Fitting a minibinder to a helical face of Mdm35

A surface that mixes oily side chains with charged ones poses a double problem: a binder must cover the hydrocarbon without leaving nearby polar groups short of partners. Mitochondrial distribution and morphology protein 35 (Mdm35) from Plasmodiophora brassicae presents such a surface, with aromatic and aliphatic residues lying among lysines, arginines and glutamates. All structures and binding effects described here come from computation, and none from experiment.

Target sequence: MSQFEARCKDVKDVYDECFSKWYKGEFLRGNLQEGCIDEFKQYRECYMGALRDKVKEIKNQRDQAAEGDSGSQL

Starting binder, 90 residues: NKKKKEEKEIKKELKIILEKLLKSTKNPELRFKIESFIIKIKSGKISLEDAVIQIFEIIEQMDENDDPRLQIALFFIAERLFILAPSENQ

Folding the sequences together gives this model.
């Protein structure tokens, strides 16, 4: 399945549980102030780490392809 | 067919998310980057891998107080682009 969901499952579950409580207890009762900011911070940091690793992988593949084209074919 | 249909859906969703983000941000540098990204999506002049990189750079300029719903949506989009991108390496 999604590697992001598997990697970040714990922080995502914590955020989702907090969001559900905030939605039912505050948002639907007229309080639009965002709750769960700390929980979202942990969630965001985990997903940003996973995304950063993927971006690094993409860039490494491009660098290896360029090096292979320019000189290693002998 | 199935891969191209999924790519079309992702681009449609991404454009909607970026337009909503553009309405909420006042940072001129971020606004310019978002507008440029939208143009490339509409014209088809961006690879799946470049789209992932652009999403990362946009979120990196934000923080936990900036549009949490839209950031979550962007993470979802980036993840689906990962799944499609490996088939480009054949």
């Amino acid at each position: 399945m999604s590697q992001f969901e598997a990697r970040c499952k714990d922080v995502k579950d914590v955020y989702d549980e907090c969001f559900s409580k905030w939605y039912k207890g505050e948002f639907l009762r007229g309080n639009l102030q965002e709750g769960c900011i700390d929980e979202f911070k942990q969630y965001r940091e985990c997903y940003m780490g996973a995304l950063r690793d993927k971006v690094k992988e993409i860039k490494n593949q491009r660098d290896q392809a360029a090096e292979g084209d320019s000189g290693s074919q002998l | 067919n199935k891969k191209k249909k999924e790519e079309k859906e992702i681009k449609k969703e991404l454009k909607i998310i970026l337009e909503k983000l553009l309405k909420s941000t006042k940072n001129p540098e971020l606004r310019f980057k978002i507008e440029s990204f939208i143009i490339k999506i509409k014209s088809g002049k961006i690879s799946l891998e470049d789209a992932v990189i652009q999403i990362f750079e946009i979120i990196e300029q934000m923080d936990e107080n900036d549009d949490p719903r839209l950031q979550i949506a962007l993470f979802f989009i980036a993840e689906r682009l990962f799944i499609l991108a490996p088939s480009e390496n054949q």

The binder meets the target mainly through its third and fourth helices and the loop between them. Helix 3 lies along the target's stretch from M48 to R62, while helix 4 covers the target's F4, Y15, F19, F40, Y43 and Y47. Each variant is made from the incumbent, the best design so far, and compared with it. Swaps always refer to binder residues.

The first variant, I59->L in helix 3, is expected to enhance affinity. Both residues pack against the target's M48 and hydrogen-bond through the backbone to its R44, so the local contacts do not explain the gain. Leucine branches farther from the backbone and generally suits a helix better, which may help. Elsewhere, the binder's S47 gains a hydrogen bond to target R62, and its F82 reaches target I58. L59 is carried forward in the new incumbent.

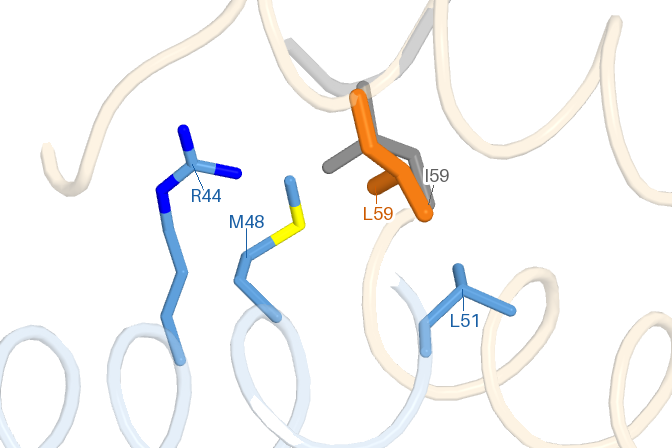
I59->L beside target R44, M48 and L51, with the old side chain in gray, the new one in orange and target residues in blue. Dashes in these pictures mark polar contacts in a single prediction; the description keeps to bonds found in a majority of the models.

P68->Y + I72->V, both in helix 4, is predicted to be strongly deleterious. Tyrosine keeps proline's contacts with target E34 and F40 and adds a hydrogen bond to E34. Valine still touches target F40 and Y43 but, one carbon shorter than isoleucine, no longer reaches Y15. Poorer filling of this aromatic patch is a plausible cause, although the bulky tyrosine could also be responsible.

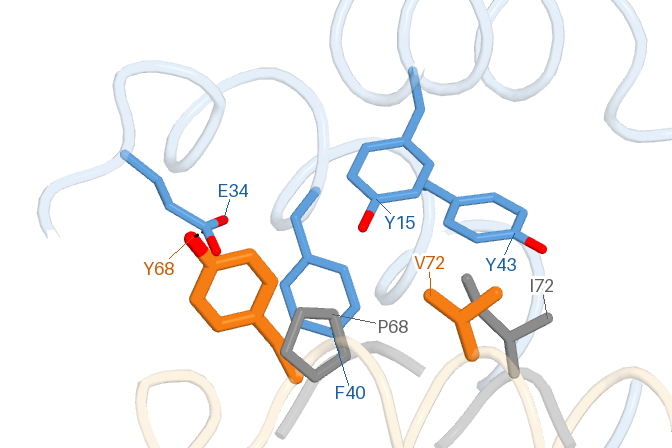
P68->Y + I72->V with target Y15, E34, F40 and Y43.

The pair F75->I + F76->S, farther along helix 4, is expected to reduce affinity. The binder's F75 spans target R44, Y47, M48 and L51, whereas isoleucine retains only Y47. F76 merely grazes the target, and serine makes no lasting contact. Losing the broad ring at 75 seems the likelier cause, but the swaps are not tested separately.

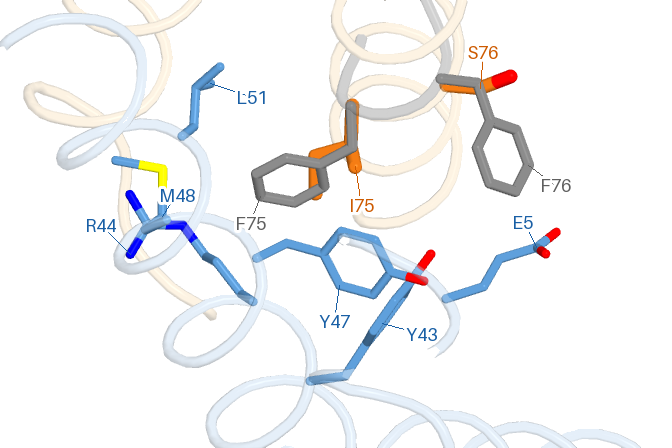
F75->I + F76->S with target E5, Y43, R44, Y47, M48 and L51.

P68->Q alone is predicted to be neutral. Glutamine preserves the packing on target E34 and F40, extends to Y15, and hydrogen-bonds to both Y15 and the backbone of G35. The added bonds may only repay the cost of taking a flexible polar side chain out of water. Proline stays, although it does not appear to be essential.

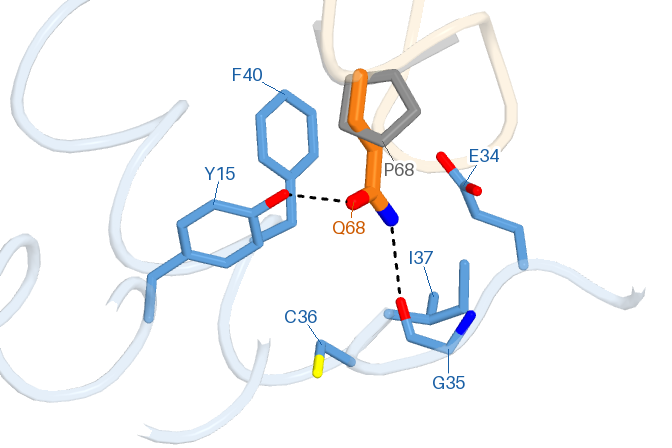
P68->Q with target Y15, E34, G35, I37 and F40.

In the connecting loop, E64->W is predicted to be deleterious. Glutamate rests against target K41, and tryptophan spreads across I37, K41 and R44. The wider contact may fail to compensate for removing a negative charge from a positively charged neighborhood.

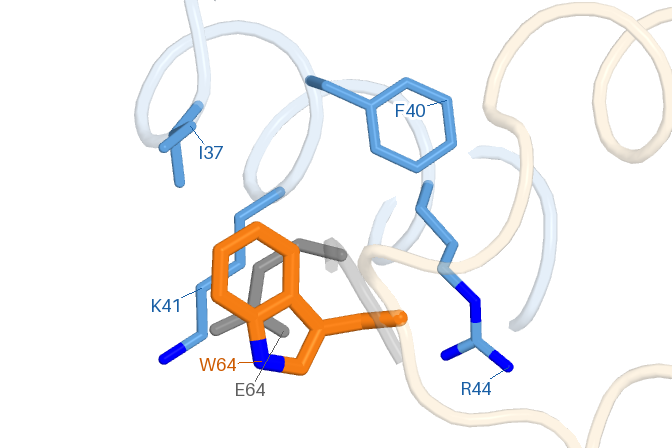
E64->W with target I37, F40, K41 and R44.

With L59->V, affinity is expected to fall. Valine keeps the backbone hydrogen bond to target R44 and the contact with M48, so again the contacts offer no explanation. Like the original isoleucine, however, valine branches right next to the backbone, and both rank below leucine. This suggests a preference for leucine's shape or helix-forming tendency.

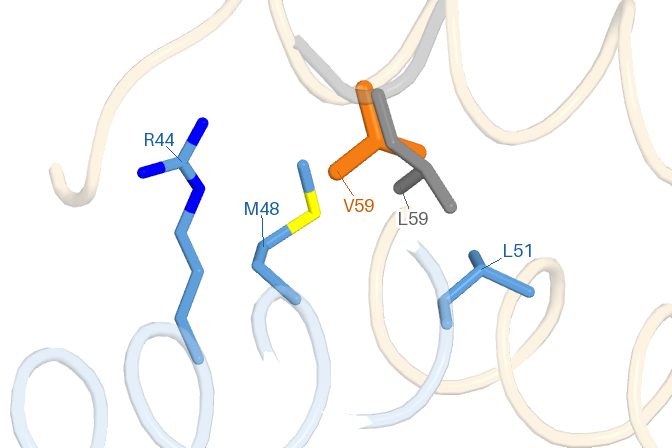
L59->V with target R44, M48 and L51.

Shortening an acid in helix 3 with E49->D leaves predicted affinity about the same. Aspartate keeps the charge and, like glutamate, lies against target I58. The binder's S47 loses its bond to target R62 and its F82 slips off target I58, with little apparent cost. The incumbent stands.

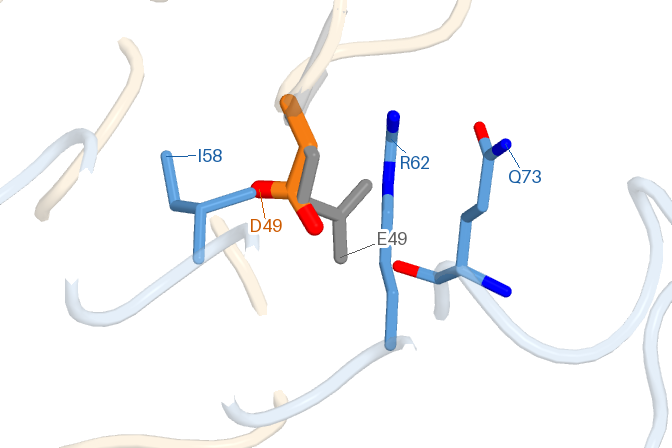
E49->D with target I58, R62 and Q73.

E49->Q + M62->E is expected to reduce affinity. Glutamine maintains the contact with target I58, and the new glutamate in the loop keeps methionine's backbone hydrogen bond to target R44. Nearby, the binder's E60 loses its packing on target M48. One swap removes a charge and the other adds one, and this variant alone cannot apportion the effect.

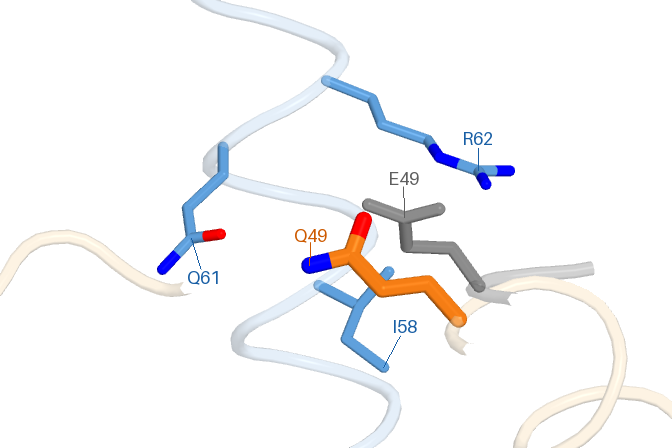
The E49->Q swap with target I58, Q61 and R62.

The prediction for Q71->A, in helix 4, is deleterious. Glutamine does two jobs here, packing on target F40 and hydrogen-bonding to target R44. Alanine has no polar group for the arginine and only brushes the ring. The salt bridge from binder R69 to target E34 also disappears, so the disturbance seems to spread.

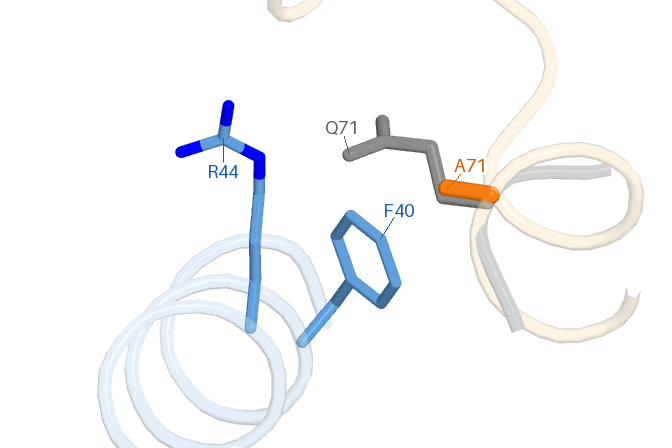
Q71->A with target F40 and R44.

Q71->I is also expected to reduce affinity. Isoleucine is large enough to pack on target F40, but it cannot hydrogen-bond to R44, and the binder's E60 and E64 lose their contacts with target M48 and K41. Hydrophobic bulk apparently cannot replace the amide.

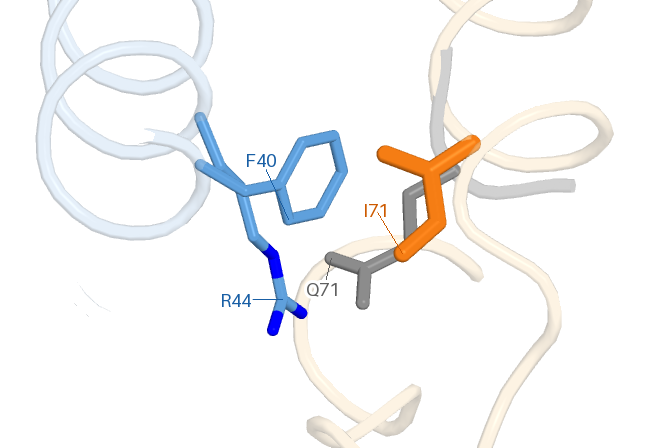
Q71->I with target F40 and R44.

For E79->Y + F82->V, toward the end of helix 4, the predicted effect is neutral. Tyrosine gives up glutamate's hydrogen bond to target S2, keeps the contact with F4, and adds packing on Y47 and L51 and a hydrogen bond to the Y47 backbone. Valine retains phenylalanine's contact with target K54 but loses target I58. Gains and losses may cancel, and neither swap is kept.

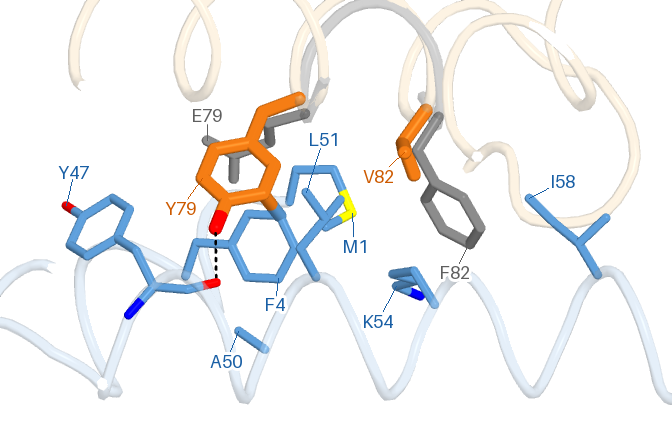
E79->Y + F82->V with target F4, Y47, L51, K54 and I58.

Q71->N is expected to reduce affinity sharply. Asparagine offers the same amide on a chain one carbon shorter, and it packs on target F40 without bonding to R44. The salt bridge from binder R69 to target E34 is lost too. Every replacement tried at 71 forfeits the R44 bond, suggesting that both reach and polarity matter, though the contacts do not show why asparagine fares worst.

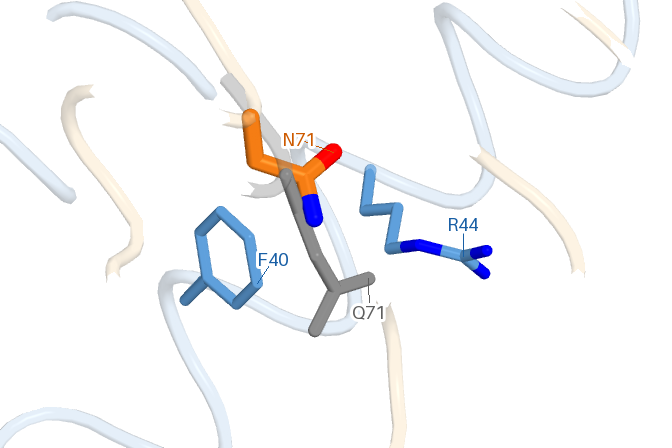
Q71->N with target F40 and R44.

D63->E + F82->L is predicted to be neutral. Either acid at loop position 63 makes only glancing contact with target R44. Leucine at 82 stays on target K54 and exchanges target I58 for F4. The pair is not adopted, but it is a further sign that position 82 can do without an aromatic ring.

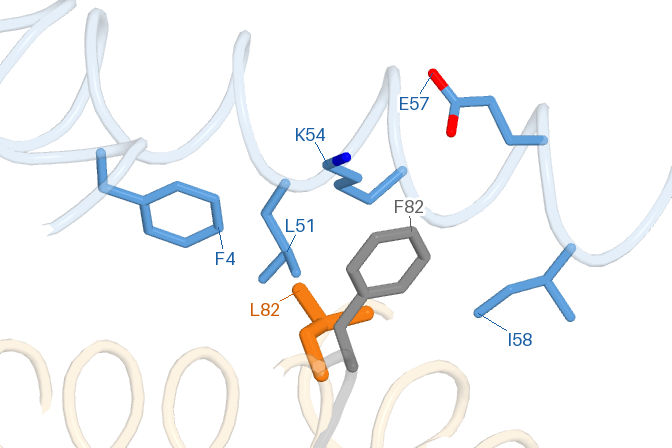
The F82->L swap with target F4, L51, K54, E57 and I58.

On its own, M62->E is predicted to be deleterious. The backbone hydrogen bond to target R44 fades to a faint contact, and the binder's E60 again leaves target M48. An acid near an arginine looks attractive, but no salt bridge forms, and methionine may help to hold the loop in shape. This swap could account for the earlier result with E49->Q + M62->E.

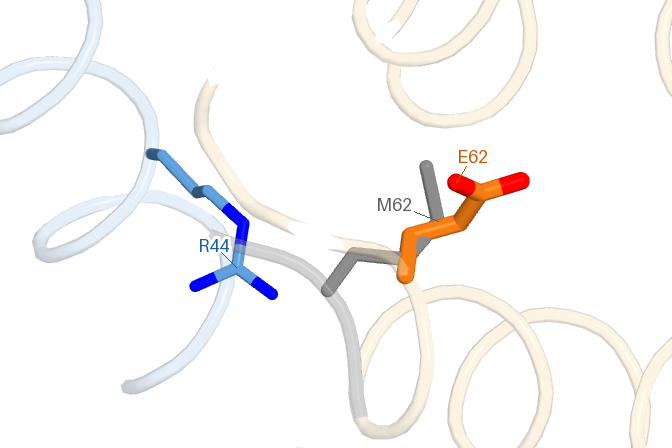
M62->E with target R44.

The combination E49->Q + F82->I is predicted to be beneficial. Glutamine packs on target I58 as glutamate did, while isoleucine keeps target K54 and gives up target I58. No new contact explains the improvement. A neutral amide may sit more easily than an acid against a hydrophobic residue, or the compact isoleucine may fit better, but neither swap is tested alone. Both are carried forward in the new incumbent.

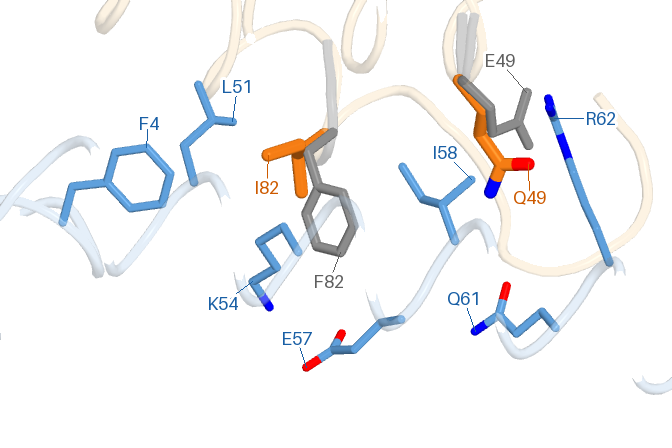
E49->Q + F82->I with target F4, L51, K54, I58, Q61 and R62.

Little change in affinity is expected from E60->A + S87->L. Alanine in helix 3 reduces glutamate's packing on target M48 to a light touch. Near the binder's C terminus, serine only skims target Q61, and leucine finds no steady partner. The E60 contact thus seems dispensable, and its loss is unlikely to explain the M62->E result. The incumbent is retained.

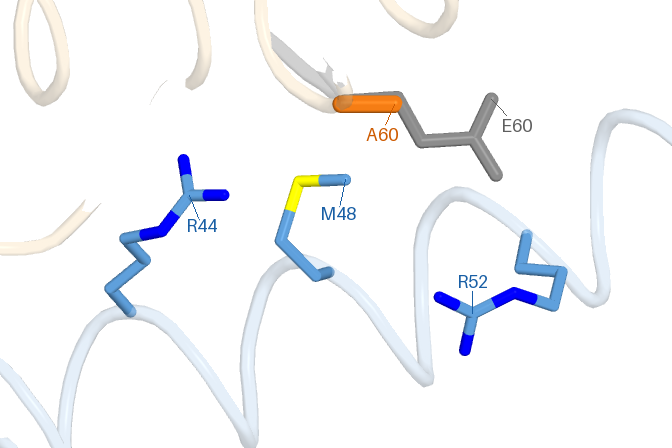
The E60->A swap with target R44, M48 and R52.

I58->V + E79->D is predicted to be strongly deleterious. The binder's position 58, in helix 3, has no steady target contact with either side chain. Aspartate at 79 keeps the hydrogen bond to target S2 but loses glutamate's packing on S2 and F4 and its bonds to the backbone of Q3 and F4. The binder's F75 also leaves target L51. Insufficient reach at 79 is a reasonable explanation, although valine could weaken the binder's own fold.

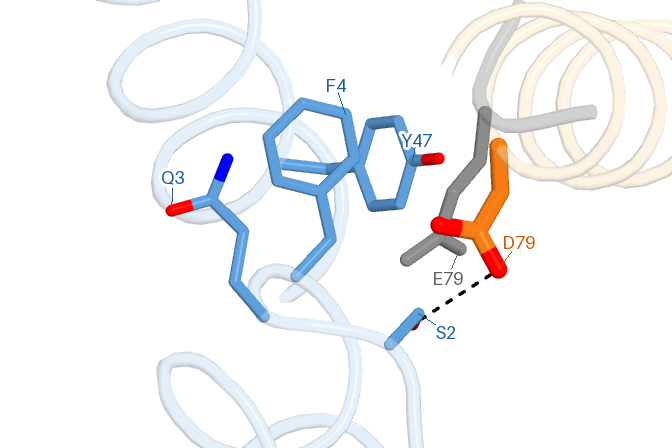
The E79->D swap with target S2, Q3, F4 and Y47.

The best design overall therefore carries E49->Q + I59->L + F82->I. Its interface is modelled with confidence, and together these swaps are expected to enhance affinity greatly over the starting binder.

Final binder: NKKKKEEKEIKKELKIILEKLLKSTKNPELRFKIESFIIKIKSGKISLQDAVIQIFEILEQMDENDDPRLQIALFFIAERLIILAPSENQ

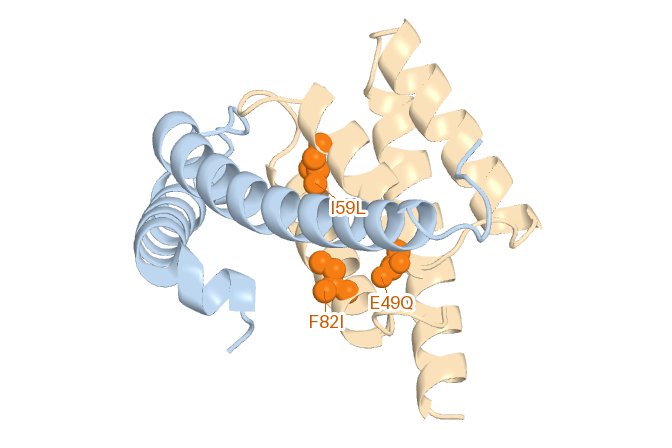
The final complex, with the target in pale blue, the binder in pale orange and the side chains that differ from the start as orange spheres.

The predictions favor a hydrophobic center with polar groups held at the right distance around it. On helix 4, that means a broad ring at binder position 75 across target R44, Y47, M48 and L51, and isoleucine at 72 against target Y15, F40 and Y43, although both conclusions rest on paired swaps. On helix 3, leucine is preferred at 59 beside target M48. The binder's F56 covers target M48, L51, R52 and V55, and its D50 and R69 form salt bridges with target R62 and E34, but these positions remain untested.

The clearest polar preference is glutamine at binder position 71, long enough to cross target F40 and bond to R44. The predictions also favor keeping methionine at 62, glutamate at 64 near target K41, and a side chain at 79 that reaches target F4. Binder positions 49, 68 and 82 appear more tolerant, with Q49 and I82 the best pairing found. The changes to avoid are trimming the central hydrophobic residues, shortening the side chains at 71 or 79, and placing an acid at 62 or tryptophan at 64. On this surface, extra contacts alone do not ensure higher predicted affinity.